# Substitutions in a minibinder against a YkgJ family cysteine cluster protein

Target, a YkgJ family cysteine cluster protein: MKSNIKKKTYQAIYRLLDRVSPITEDCGALCGAACCTCGGDSQEEEGLDYDLGIYLLPGEEKLFTMKEEWLKWSVEYAEDYDFPDSWFGKVYFVRCKTPPVCPRESRPLQCRFFPLAPHLSEEGRLQLIWSTSELPYSCPLITEKRALNASFIQATYTVWKHLIRDTLIFDLVEMDSQDREAAGVNYQVVYQL

Starting minibinder, 82 residues: SKVADELENLLISLRPEINSEDDFYEIKRKIEAGEFTEEVIKKMFRMIRRMPANAKQQLRLALKKLLKELGMEHLLRPFGFQ

Predicted complex (target, then binder):
Amino acid sequence: MKSNIKKKTYQAIYRLLDRVSPITEDCGALCGAACCTCGGDSQEEEGLDYDLGIYLLPGEEKLFTMKEEWLKWSVEYAEDYDFPDSWFGKVYFVRCKTPPVCPRESRPLQCRFFPLAPHLSEEGRLQLIWSTSELPYSCPLITEKRALNASFIQATYTVWKHLIRDTLIFDLVEMDSQDREAAGVNYQVVYQL
Amino acid sequence: SKVADELENLLISLRPEINSEDDFYEIKRKIEAGEFTEEVIKKMFRMIRRMPANAKQQLRLALKKLLKELGMEHLLRPFGFQ
């Protein structure tokens, strides 16, 4: 599959998000950087345990060499997982090898957006919500619904508004939104226009 | 389990929508045996992709419920943008 989002566009997005953070202090210090483990440590060791970490958006992998010493890479196929029909072929999964140590300028988008997620209303309106992922750890930002920096909210909304112009990314967000509605998941809107 | 029976019953009711008889019977047998390996789950996702849109959503939701019950949520879509 091939995104319409160019490498230089992802680079600009990374630079924009580098200027913001969910809170003023380092949120990794609040929980010991639990999100950097990407949920994999919640699984028992080898038994049922397959820990891919997080995945990159289509085309986001162009920012990486797959030789980064701090990342463990797994290349999987979209057809093997619960991805939209428009997603086919390679999906790039990454897991941090060095939590809590992280080169902030190289963090994947999923790490930069957290604890916010995109949601499309039935009318097609983009909303930012608190993440509804079933996490094997507690994020204090989510559990306490902490006040997030307005700059972070605004930047995250602006980025997602742009990203969903790409059909592949729109389909991902739409699928997750429809699944929430069908399953009756309670979600809380943080921001919308 | 009740969730596995729900998935199996839904799969049976959608049999006309499944192009591959071999895939249908293989998956049905695995569900009956309780053999939910990563390989089986991946085959289920590939089969579901080839189905009409309404059938897809029903099966995806049933499979997601099963994977949550089994503690295999990492196979849905590992921690992502939800």

The target site included an acidic stretch from E76 to D85, a helix bearing D176 and D179, and a largely hydrophobic pocket lined by Y55, L57, F113 and W160. The binder faced these with its third and fourth helices and its C-terminal loop. All structures and binding effects described here were computed rather than measured.

## Design 1: R46M

Taken on its own, R46M was predicted to disfavor binding. In the binder's third helix, R46 had formed a salt bridge with target D80 and rested against E79. Uncharged methionine only grazed both, suggesting that the charge pairing mattered.

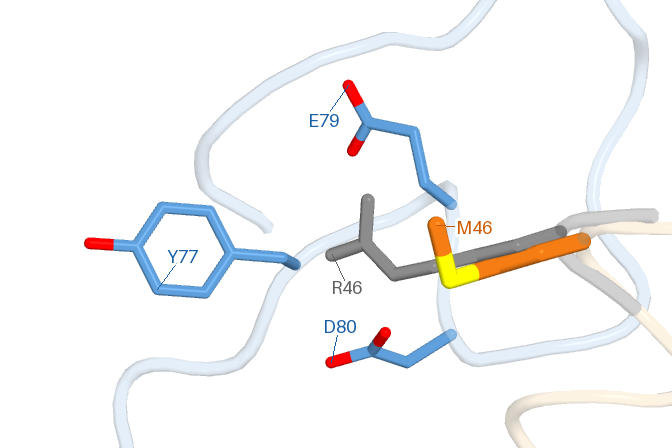
R46M, with the old side chain gray, the new one orange, and target Y77, E79 and D80 blue. In every panel, a dashed line is a polar contact in that particular model; the text counts only contacts that most of the models share.

## Design 2: F79L

The predicted effect of F79L on binding was neutral. Leucine preserved this loop position's contact with target L135, reached C38 and I54, and made a backbone hydrogen bond to Q110. The aromatic ring seemed dispensable, but F79 was retained.

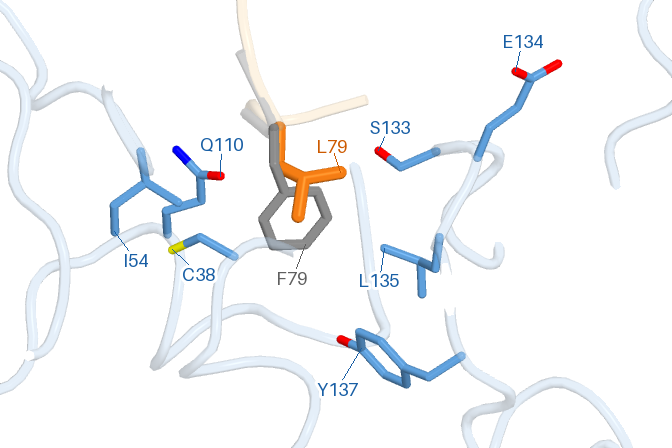
F79L near target C38, I54, Q110 and L135.

## Design 3: R60F

R60F was classed as strongly affinity-reducing in the prediction. From the fourth helix, arginine had paired with target D82 and D179 and touched M175. Phenylalanine instead lay against target D80 and Y81 in a shifted pose, and binder K42 lost its salt bridge to target E76. The original arrangement may have accommodated a rigid ring poorly.

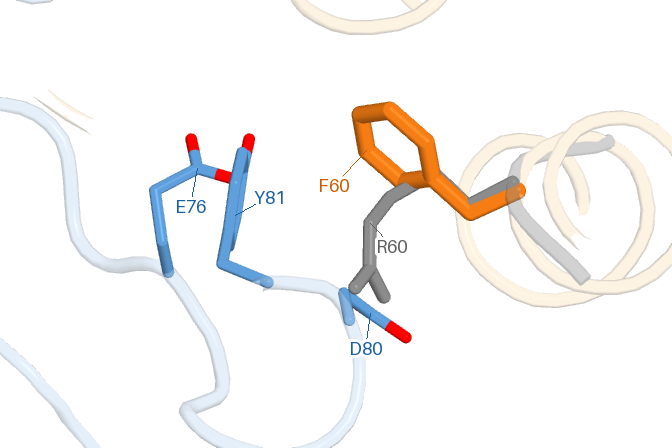
R60F near target E76, D80 and Y81, with the old binder laid onto the new pose.

## Design 4: R46E

R46E lowered the binder's predicted affinity. Glutamate placed a negative charge beside target D80, turning a salt bridge into a likely repulsion, and binder F45 also lost contact with that aspartate. The starting sequence remained the working design.

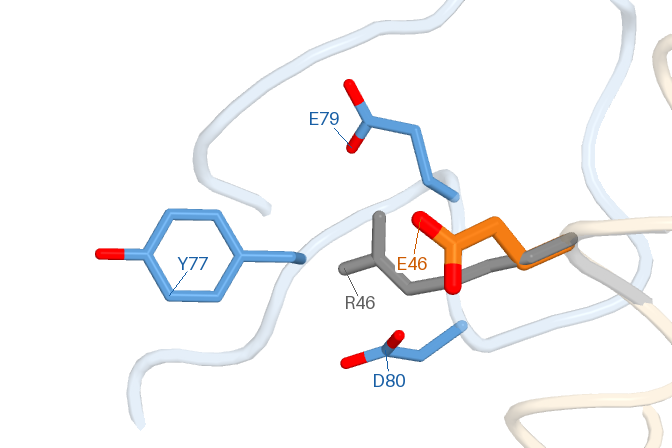
R46E beside target Y77, E79 and D80.

## Design 5: F45W

When F45W was made, predicted binding went up. Both aromatic residues lay against target D80, Y81 and D82 from the third helix, so the larger indole probably covered the same patch more fully. Binder F79 also gained contact with target G53. This became the working design.

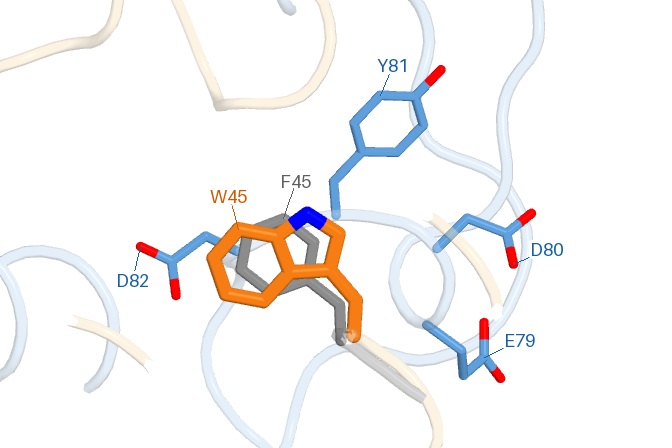
F45W against target E79, D80, Y81 and D82.

## Design 6: E32Q

Variant E32Q had a computed affinity similar to that of the working design. Neither residue at this second-helix position made lasting contact with the target, which may explain why removing the charge mattered little. E32 was kept.

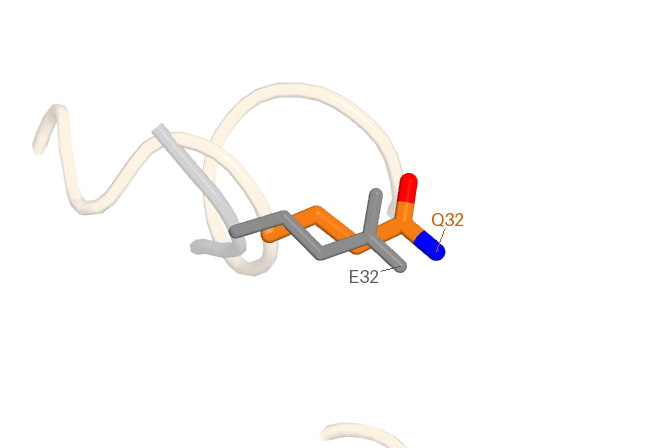
E32Q, with no target residue close enough to be drawn.

## Design 7: R49W

By itself, R49W appeared to disfavor binding in the model. From the third helix, arginine had hydrogen-bonded to the target backbone at A78, P84, D85 and W87. Tryptophan kept only the contact with target E79, and its bulky ring apparently offered too little in exchange.

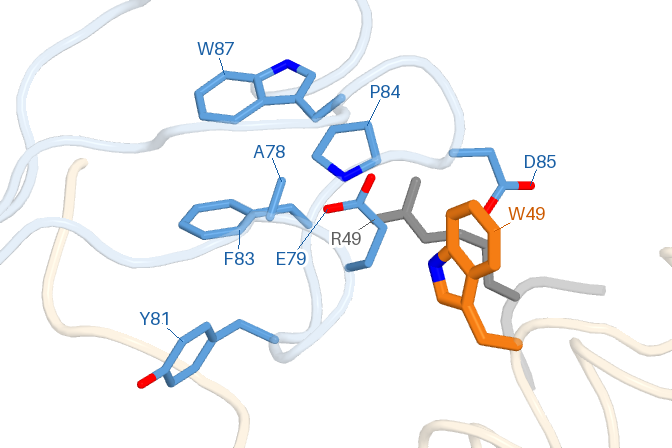
R49W near target A78, E79, P84, D85 and W87.

## Design 8: W45K and K68H

The predicted effect of W45K with K68H was severely detrimental. The pair removed the ring lying on target D80, Y81 and D82 and a fourth-helix salt bridge to target E134. The variant could not be placed reliably on the target, leaving its contacts unknown, and neither substitution could be blamed alone.

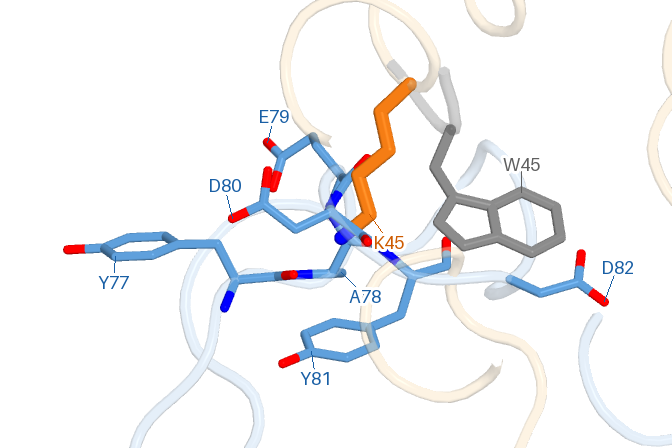
W45K near target D80, Y81 and D82, with the variant laid onto the earlier design's pose.

## Design 9: H74W and G80F

The double mutant H74W and G80F was predicted to be strongly affinity-reducing. In the binder's loop, tryptophan touched target Y50 as histidine had. Phenylalanine exchanged glycine's backbone hydrogen bond to target Q110 for packing against I54 and Q110, while binder K42 lost its salt bridge to target E76. Added bulk may have strained the fit, although the substitutions were not separated.

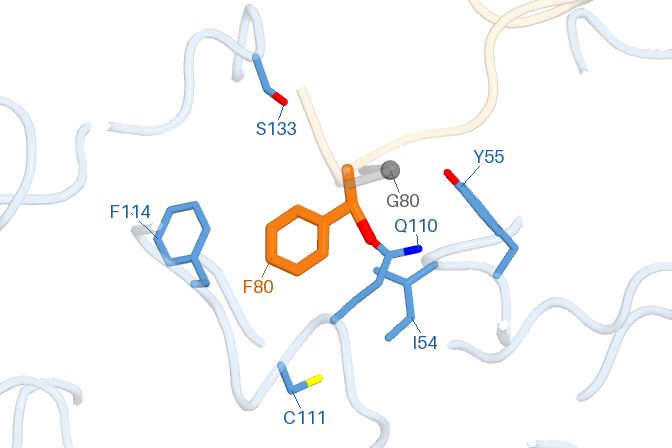
G80F near target I54, Y55 and Q110.

## Design 10: E73P and L76G

Together, E73P and L76G raised predicted affinity. Loop position 73 had no persistent target contact before or after. In the working design L76 had merely brushed target Y81, whereas G76 made a backbone-to-backbone hydrogen bond with target D82, and binder P78 gained contacts with target Y55 and F93.

Proline restricts a backbone and glycine frees it, so the pair may have helped the loop settle, though their separate contributions were unknown. Both joined W45 in the working design.

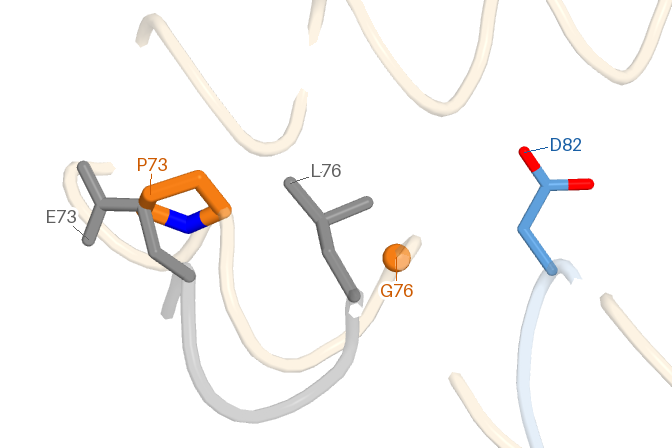
L76G and E73P, shown with target D82.

## Design 11: W45Y and R46N

When W45Y and R46N were made together, modelled binding fell sharply. Tyrosine still touched target Y81 and D82 but no longer D80. Asparagine replaced the salt bridge with hydrogen bonds to target D80 and the E79 backbone. The smaller ring, the missing charge or both could have been responsible.

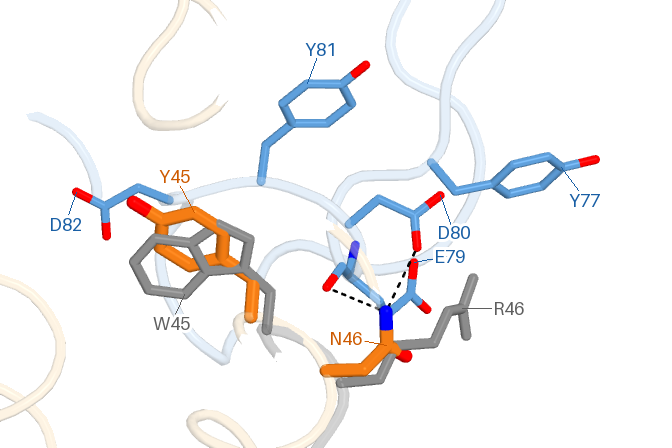
W45Y and R46N beside target E79, D80, Y81 and D82.

## Design 12: R49Y

Variant R49Y roughly matched the working design in predicted affinity. Tyrosine gave up arginine's hydrogen bonds but lay against target E79 and D85, and binder R46 gained a backbone hydrogen bond with target E79. These contacts may have supplied compensation that tryptophan had lacked. R49 stayed.

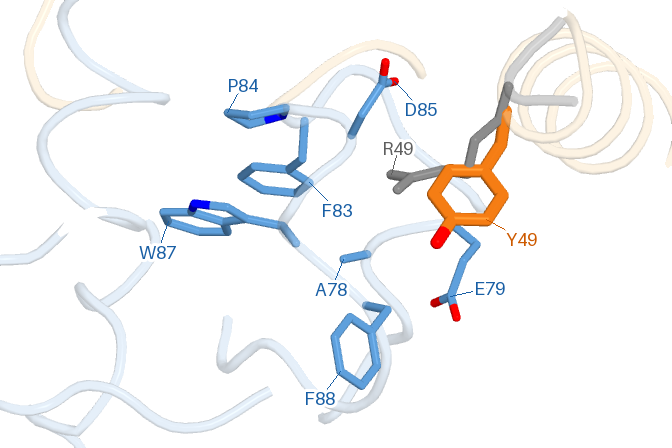
R49Y near target E79, P84, D85 and W87.

## Design 13: Q82N

Taken alone, Q82N appeared binding-neutral in the prediction. The binder's last residue kept its backbone hydrogen bond with target T132 and its contact with D176, while trading hydrogen bonds to D176 and R180 for others to S131 and S133. This apparently even exchange was not carried forward.

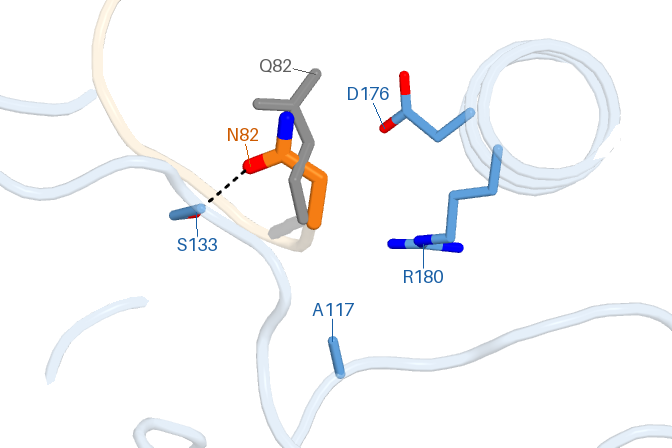
Q82N near target S133, D176 and R180.

## Design 14: R60E

The computed effect of R60E was neutral. Glutamate still touched target M175 but put negative charge near D82 and D179, arginine's former partners. New contacts, including a hydrogen bond from binder Q57 to target D179, may have compensated, though they did not clearly explain the tolerance. R60 was kept, but lost charge alone now seemed an unlikely explanation for R60F.

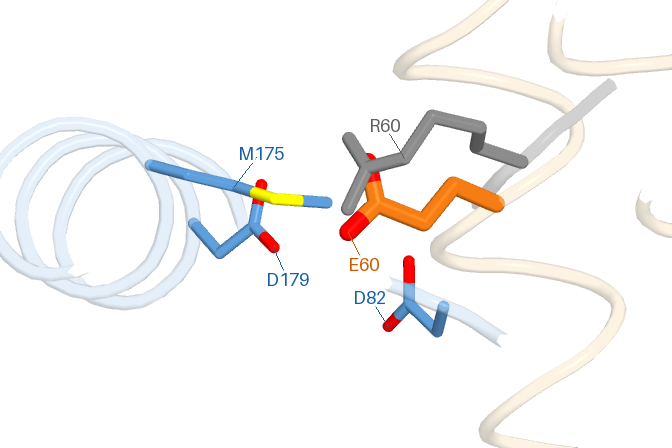
R60E beside target D82, M175 and D179.

## Design 15: W45L

The prediction classed W45L as strongly affinity-reducing. Leucine held none of tryptophan's contacts with target D80, Y81 and D82, and binder K64 lost its salt bridge to target D179. Hydrophobicity alone seemed insufficient where a broad, flat ring had lain.

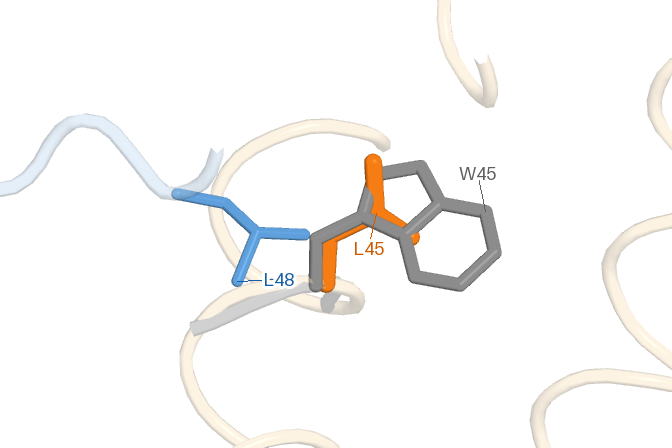
W45L with target L48, the old binder laid onto the new pose.

## Design 16: F81S

F81S left predicted affinity essentially unchanged. Phenylalanine had reached from the loop to target Y55, L57, L109, Q110, F113 and W160. Serine touched target P118 and W160 and hydrogen-bonded to Y55, while binder Q57 and Q82 formed new hydrogen bonds to the target. These polar contacts perhaps offset the lost packing. F81 remained.

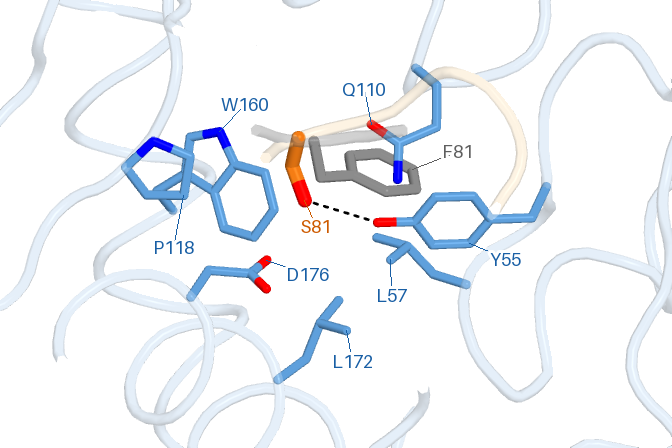
F81S among target Y55, L57, Q110, P118 and W160.

## Design 17: E38H and R60P

With E38H and R60P, expected binding dropped steeply. In the third helix, E38 had sat near the like charge of target E76, and histidine only skimmed E79 and D80. Proline lost arginine's contacts with target D82, M175 and D179, and the binder shifted. Proline may have distorted the fourth helix, but its effect was not isolated.

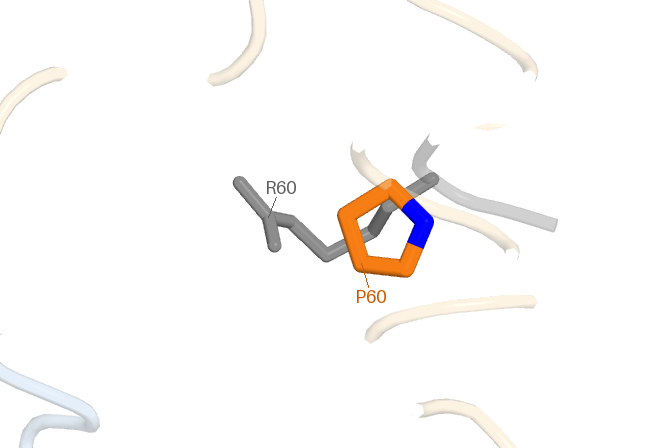
R60P, with the old binder laid onto the new pose and no target residue close enough to be drawn.

## The final design and what the target favors

The best design carried F45W, E73P and L76G. It was predicted to bind far better than the start, with a confidently modelled interface.

Final sequence: SKVADELENLLISLRPEINSEDDFYEIKRKIEAGEFTEEVIKKMWRMIRRMPANAKQQLRLALKKLLKELGMPHLGRPFGFQ

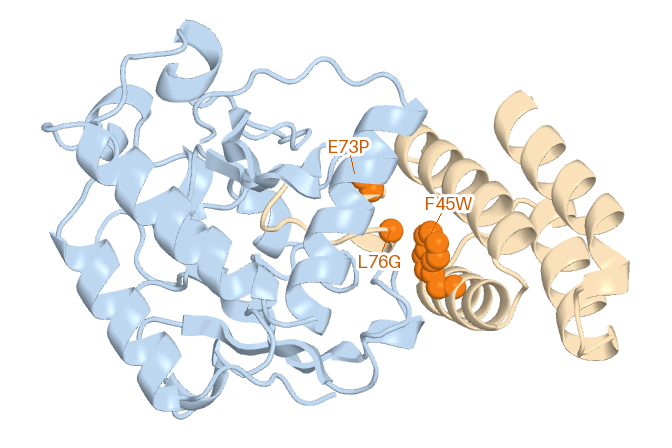
The final complex, with the target pale blue, the binder pale orange and the side chains that differ from the start as orange spheres.

The predictions favored a large aromatic residue at binder position 45, ideally tryptophan, against target D80 to D82, with arginine at 46 to pair with target D80. In the binder's loop they favored P73 together with G76, whose backbone met target D82. Binder lysines 42, 56, 64 and 68 supplied further salt bridges, although none was varied alone.

Other binder positions allowed a choice: arginine or tyrosine at 49, a flexible polar residue such as arginine or glutamate at 60, phenylalanine or leucine at 79, and either amide at 82. Even the pocket residue F81 could give way to serine.

The predictions argued against leucine at 45, methionine or glutamate at 46, tryptophan at 49 and phenylalanine at 60. On the weaker evidence of paired substitutions, they also disfavored lysine at 45, proline at 60 and added bulk at 74 and 80.